# Fitting a minibinder to an acidic helix and its neighbouring loops

This site posed a mixed chemical problem. Glutamates along one helix lay beside a tyrosine and a leucine, while the adjoining stretches offered an arginine and exposed backbone groups. A binder had to cover the nonpolar surface while giving the polar groups partners in exchange for the water they lost.

The target was a putative transcriptional regulator from Clostridium, possibly one domain of it: MKPYEKLKQLRISRNITTYELSELTGIPQSTISKMENGKRKIEAESLQKLADALNISVNEFFDSSFKDSTSESFDEDIRRIERARNKMPLKDKEKMMKILEASFEDYFDDEED

The starting design was a helical minibinder of 72 residues: SGRRARRILKRAGKRFPELRKLAERILRKGRIKRSDILEAIRAIRRVLRKAKDENKRFQLEVAIRLLRKALQ

Predicted complex (target, then binder):
Amino acid sequence: MKPYEKLKQLRISRNITTYELSELTGIPQSTISKMENGKRKIEAESLQKLADALNISVNEFFDSSFKDSTSESFDEDIRRIERARNKMPLKDKEKMMKILEASFEDYFDDEED
Amino acid sequence: SGRRARRILKRAGKRFPELRKLAERILRKGRIKRSDILEAIRAIRRVLRKAKDENKRFQLEVAIRLLRKALQ
């Protein structure tokens, strides 16, 4: 999925208007509309502003085209891990990440789109 | 101007029942004061502290950010 298609999807899933996104980012509403329709290239500076406004990582603009048919199972596993992590004090969160990074090093090198 | 605050409060009152009465009270005023906007921000923060749904929390945070911009 191209970044401009993902931008519209993310905005709609967050249930905000192009006006609200314009106000949060400082990017003109007409420019955002052109970005979402693929009529204007989204520059790196704009991607960061959009990600901050949507409260997501910039990587989310490139991520959804990578999901496959097994994503249902992974989604439940991720939700379960998230719920457990939310109960943890900071010390245990840090411990969990050290274990994951040590056990699964190949997967924490930031996958490409 | 108060025009921006009116738009934000109108949408917040439609989205969140907890804010509807506050939004309606403020929107009936001919002129929205800074104190009204600050009152709205405080009310939204109280709802945010109790909210657990991620989409609801995001919407409440957006409303706060936009109301802060409306103060200036």

All structures and outcomes here came from computational predictions judged at the interface, and none was measured.

The binder presented its first and fourth helices. From helix 1, R4, R7, R11 and R15 reached the target between N15 and E23. From helix 4, F58 and Q59 lay around target R14, while V62, R65, L66 and K69 covered the region of target E23 and L24. Each new design was made from the best design so far, and every swap was in the binder.

## 1. G13A/D53E

Neither G13 in binder helix 1 nor D53 in a binder loop made lasting contact with the target. The design scored about level with the start, which was kept. The new alanine and glutamate also stayed clear of the target, consistent with mild changes away from the interface.

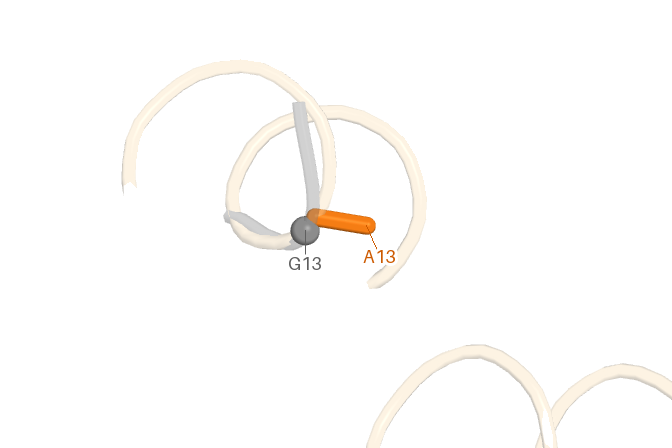
G13A, with the old binder laid onto the new pose, the old side chain gray and the new one orange; target residues, blue in close-ups, are too distant to appear. Here and below, any dashes link polar atoms that lie close in one sampled model; the text follows the consensus of the predictions, so the two can differ.

## 2. E54D/F58I

Both swaps lay in helix 4, where E54 had no regular partner and F58 rested against target R14, L54 and N55. Computed binding went down, and the binder could not be placed reliably. A compact, branched isoleucine may have covered that patch less well than a flat ring, although the aspartate could also have contributed.

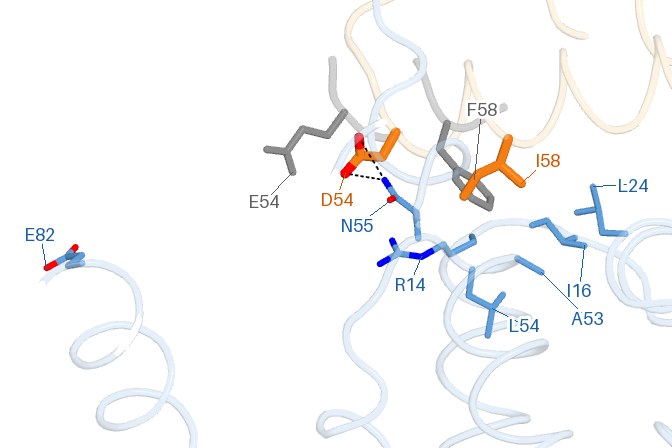
F58I and E54D, with target R14, L54, N55 and nearby residues.

## 3. F58M/L66K

Methionine replaced the ring lying on target R14, L54 and N55. Farther along helix 4, lysine replaced the leucine touching target E20, E23 and L24. The pair was predicted to diminish binding sharply, and no dependable pose emerged. Lysine might seem suited to nearby glutamates, but trading shaped nonpolar groups for flexible chains probably cost too much packing.

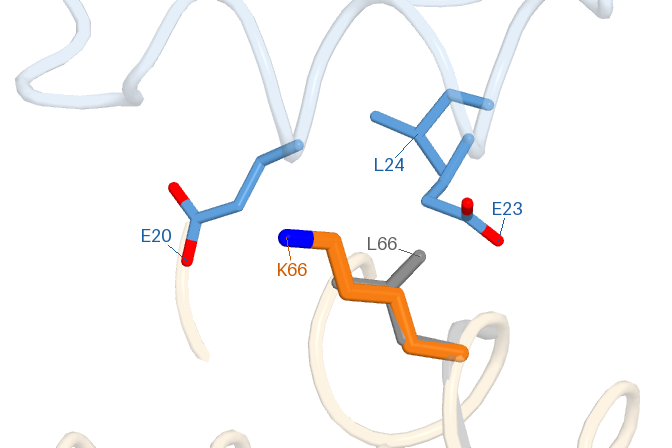
L66K laid onto the earlier design's pose, beside target E20, E23 and L24.

## 4. R15Q/R65F

Binder R15, in helix 1, had formed a salt bridge with target E20 and a hydrogen bond to the backbone of target N15. R65, in helix 4, had leaned on target L24. This design scored far below the start. Its placement was uncertain, but glutamine has less reach than arginine, and removing positive charge at both positions may have hurt on this acidic surface.

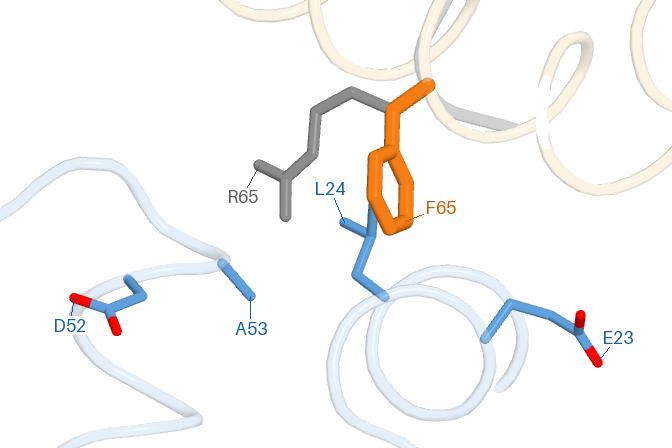
R65F superimposed on the earlier design's pose, with target E23, L24, D52 and A53.

## 5. E54N/R65Y

In helix 4, the unpartnered E54 became asparagine, and R65, which lay against target L24, became tyrosine. The result was expected to be a much weaker binder, and its contacts could not be assigned. Together with design 4, it suggested that a rigid ring was a poor substitute at position 65 for arginine's flexible stem and charged tip, though neither design tested that alone.

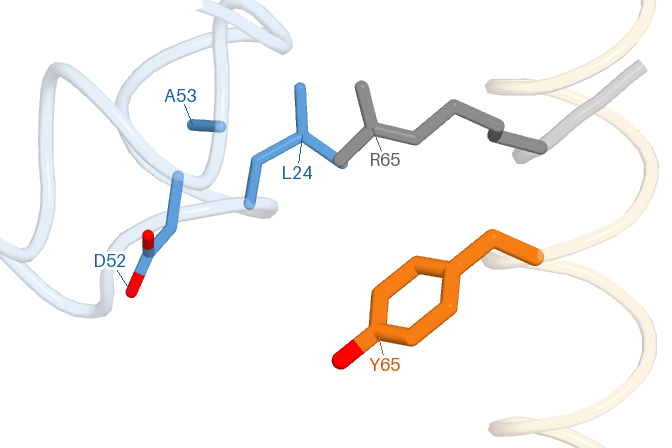
R65Y near target L24, D52 and A53.

## 6. R15N/L66Y

Asparagine replaced the arginine linking target E20 and the N15 backbone, and tyrosine replaced the leucine over target E20, E23 and L24. Computed binding fell steeply, leaving no trustworthy arrangement of the chains. Asparagine may have been too short to reach the target loop, and tyrosine too bulky to fit against the target helix.

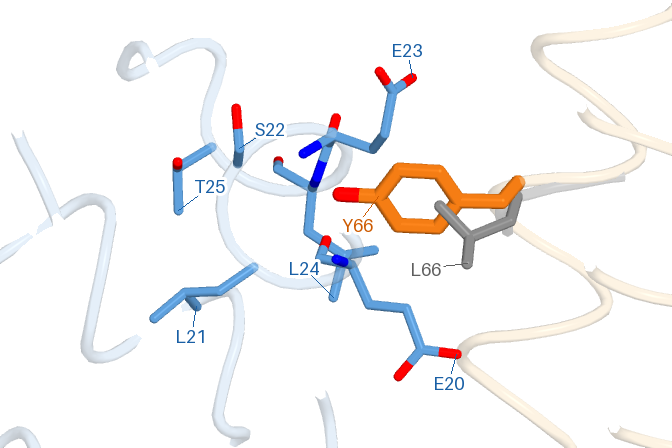
L66Y laid onto the earlier design's pose, alongside target E20 through T25.

## 7. R4Y/Q59V

R4, early in helix 1, had paired with target E23. Q59, in helix 4, had touched target N15 and hydrogen-bonded to the backbone of target R14 and N15. The swaps were expected to reduce affinity greatly, so the start remained the best design so far. There was no reliable pose to inspect, but tyrosine lacks the charge for that salt bridge and a valine side chain cannot hydrogen-bond. Either loss could have mattered.

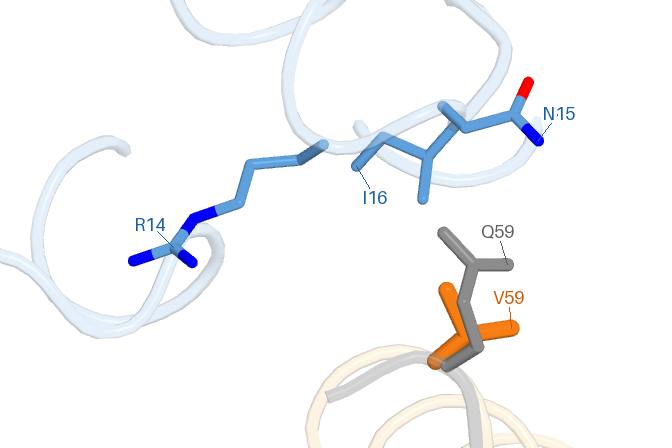
Q59V overlaid on the earlier design's pose, with target R14, N15 and I16.

## 8. R7Y/F58Y

Tyrosine replaced both R7, which lay on target Y19 from helix 1, and F58, which covered target R14, L54 and N55. The pair was predicted to boost binding, and this became the best design so far.

Binder Y7 lay against target Y19 and E20 and hydrogen-bonded to target T17. Binder Y58 kept the phenylalanine's contacts and added a hydrogen bond to the backbone of target A53. Tyrosine probably suited these spots because its ring could cover carbon surface while its hydroxyl reached a polar group at the edge. How the gain divided between the swaps was unclear.

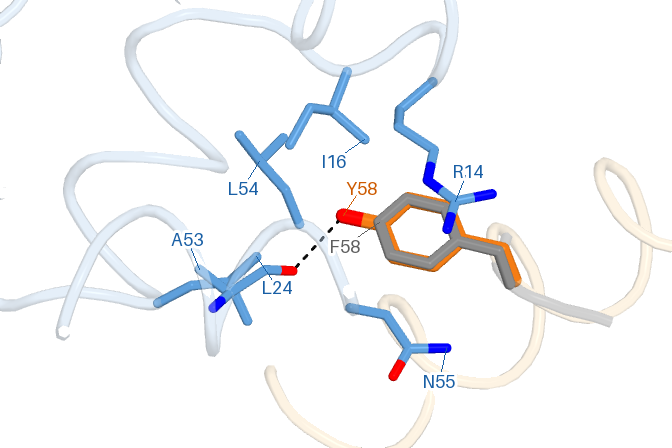
F58Y among target R14, I16, L24, A53, L54 and N55.

## 9. Y7D/Y58R

Charged residues replaced both new tyrosines, Y7 beside target T17, Y19 and E20, and Y58 beside target R14 and A53 through N55. The design scored far below design 8 and had no convincing pose. Besides removing the rings, the swaps risked repulsion by putting aspartate near target E20 and arginine near target R14.

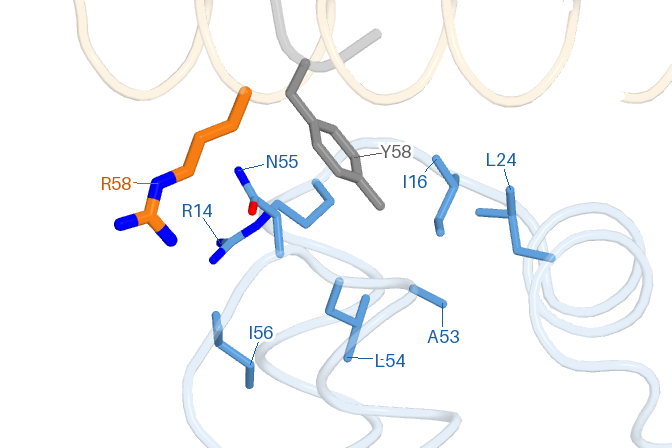
Y58R with target R14, A53, L54, N55 and their neighbours.

## 10. R15Y/R65P

Binder R15, the partner of target N15 and E20, became tyrosine, while R65, on target L24, became proline. Predicted binding dropped heavily, and the interface was left unresolved. Proline lacks the backbone NH that a helix uses for hydrogen bonding, so it may have distorted helix 4, on top of any cost of losing the arginines.

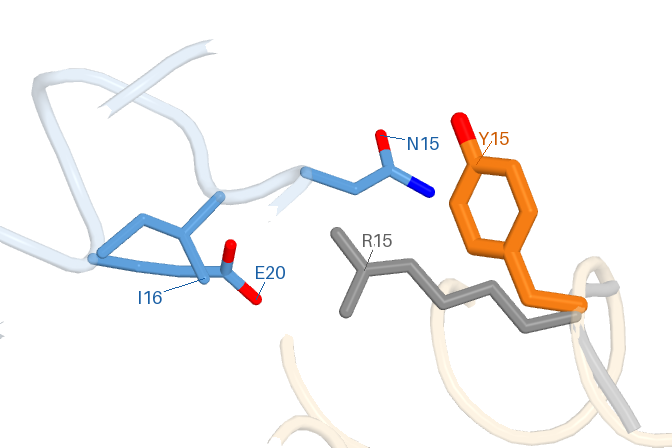
R15Y laid onto the earlier design's pose, near target N15, I16 and E20.

## 11. R65F/L66Y

Aromatic rings went into adjacent positions of helix 4, where R65 had touched target L24 and L66 had touched target E20, E23 and L24. This was expected to be a far weaker binder than design 8. It could not be positioned with confidence, but crowding against the target helix was a plausible cause. Each swap had already appeared in a design that fared badly, also with a companion.

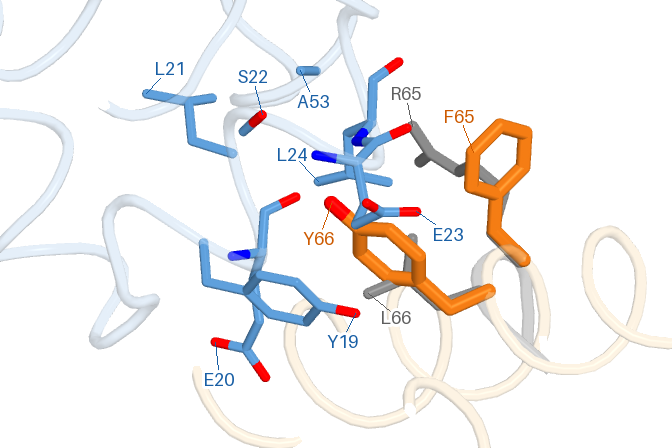
R65F and L66Y superimposed on the earlier design's pose, with target Y19 through L24 and A53.

## 12. Y7R/L27I

Y7, which contacted target T17, Y19 and E20, went back to arginine, and L27, off the interface in helix 2, became isoleucine. Computed binding went down, and design 8 was retained.

The restored arginine touched only target Y19. Binder K69 also exchanged its hydrogen bond to the backbone of target E23 for simple packing. Since I27 made no persistent contact, losing the tyrosine was the likelier cause, though an effect of L27I on the fold could not be excluded.

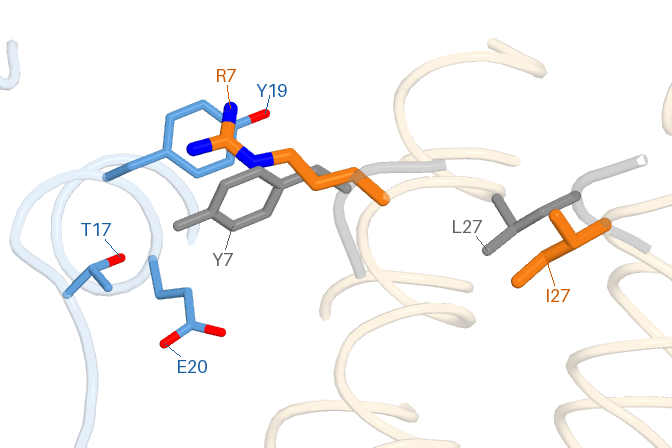
Y7R and L27I, with target T17, Y19 and E20.

## 13. R4Q/N55D

R4 had formed the salt bridge to target E23, while the binder's own N55, in helix 4, had only grazed target S13 and R14. The swaps were predicted to diminish binding severely, and gave no clear pose. As in design 7, a neutral residue at position 4 accompanied a large loss, which suggested that the charge pair mattered without isolating it.

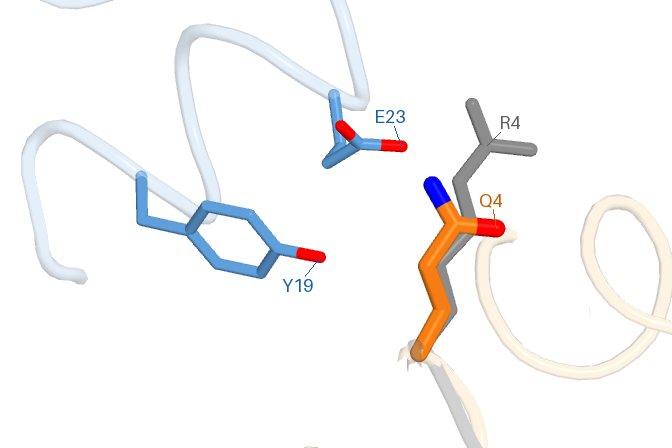
R4Q overlaid on the earlier design's pose, beside target Y19 and E23.

## 14. R11P/Q59E

R11, in helix 1, had lain along target E20 and paired with its charge, and Q59 had bonded to the backbone of target R14 and N15. The design scored far below the best design so far, with no credible placement. Proline probably disturbed helix 1 as well as removing the salt bridge. Glutamate, though shaped like glutamine, lacks the amide NH2 that can donate to backbone carbonyls.

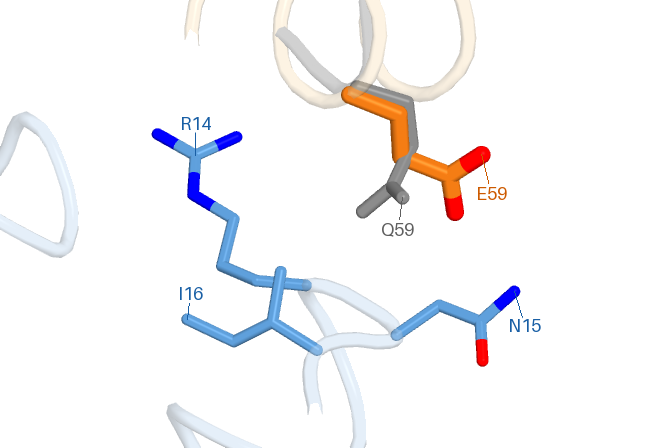
Q59E laid onto the earlier design's pose, with target R14, N15 and I16.

## 15. E54D/Y58T

In design 8, binder E54 formed a salt bridge with target R14, while Y58 covered target R14, L54 and N55 and bonded to the A53 backbone. Shortening both side chains was expected to reduce affinity greatly. No firm contacts could be read, but threonine presumably could not span the ring's patch, and aspartate may have fallen short of the arginine.

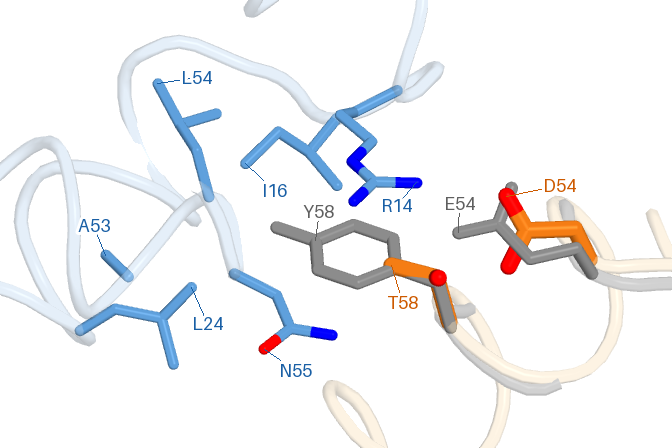
Y58T and E54D on the earlier design's pose, with target R14, I16, L24 and A53 through N55.

## 16. I8A/L38E

I8 in helix 1 became alanine and L38 in helix 3 became glutamate. Neither had been in sustained contact with the target. Computed binding went up markedly, making this the best design so far.

The new residues also stayed off the target. Elsewhere, binder Y7 moved its hydrogen bond from target T17 to target E20, while binder R15 lost its salt bridge to that glutamate and binder L66 no longer touched it. These contacts did not explain so large a gain. The swaps may have altered how the binder's helices settled together, but neither could be credited alone.

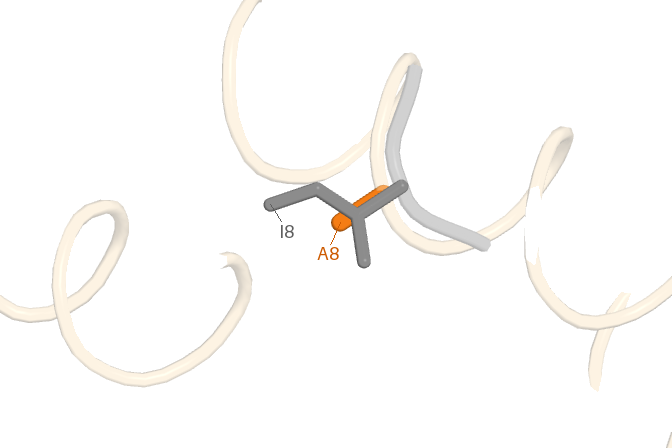
I8A, with the old binder laid onto the new pose and no target residue near enough to draw.

## 17. Y58T/Q59H

Threonine replaced the tyrosine against target R14 and A53 through N55, and histidine replaced the glutamine bonded to the backbone of target R14. The design was expected to be a much weaker binder than design 16, and its pose was undetermined. Loss of the ring was again a plausible cause, and the stiffer histidine may have been unable to match glutamine's hydrogen-bond geometry.

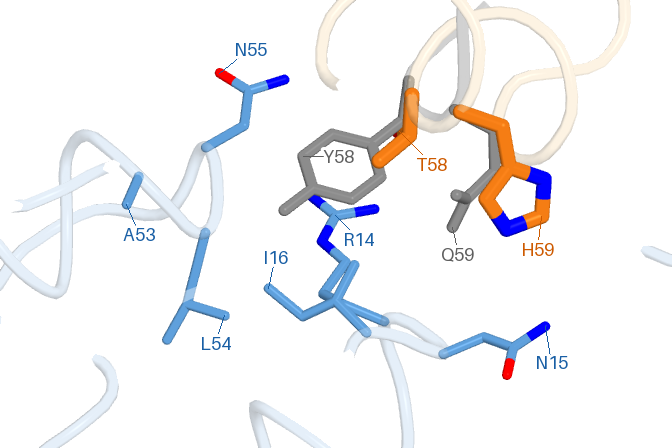
Y58T and Q59H laid onto the earlier design's pose, with target R14 through I16 and A53 through N55.

## 18. Y58F/Q59R

Y58 lost the hydroxyl that reached the backbone of target A53, and Q59, partner of the target R14 backbone, became arginine. The design scored far below design 16.

The binder shifted on the target. F58 lay against target R14, I16, L54 and N55 without the A53 bond. R59 touched target N15, bonded to its backbone and formed a salt bridge with target E20. Meanwhile binder Y7 switched its hydrogen bond from target E20 back to T17, and binder R11 stopped packing against E20. The long arginine may have competed for that glutamate and displaced the binder, though the missing hydroxyl could have shared the blame.

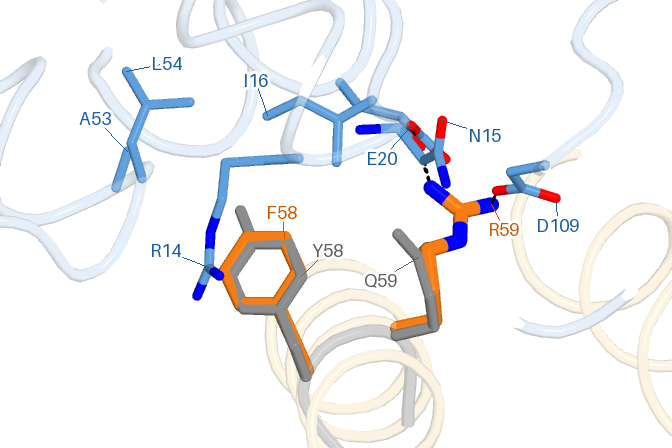
Y58F and Q59R, with the old binder laid onto the new pose and target residues including R14, N15, E20 and A53.

## The best design and what the predictions favored

Design 16 was the best overall, carrying R7Y/I8A/L38E/F58Y and scoring far above the start with a confidently predicted interface.

Its sequence was: SGRRARYALKRAGKRFPELRKLAERILRKGRIKRSDIEEAIRAIRRVLRKAKDENKRYQLEVAIRLLRKALQ

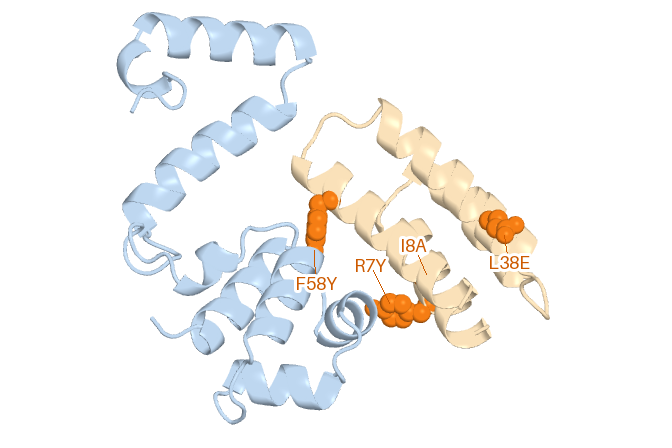
The final complex, with the target pale blue, the binder pale orange and side chains that differ from the start as orange spheres.

The predictions favored tyrosine at binder positions 7 and 58, combining ring packing with a hydrogen bond, the former at target Y19 and E20 and the latter at target R14 and A53 through N55. They favored keeping R4 and R11 opposite target E23 and E20, and R15 and Q59 as donors to the backbone of target N15 and R14. Binder E54 paired with target R14. V62 and R65 covered target L24, with R65 also bonding to its backbone, and L66 rested on target E23. Away from the interface, A8 and E38 were favored as a pair, for reasons that remained unclear.

The predictions disfavored designs with a nonaromatic residue at 58, a replacement for glutamine at 59, rings at 65 or 66, lysine at 66, neutral residues at 4 or 15, or proline in either contacting helix. Because the swaps came in pairs, each of these cautions was an inference. Overall, the modelled site preferred tyrosine rings on its mixed patches, arginines facing its acidic helix and well-placed donors along its exposed backbone.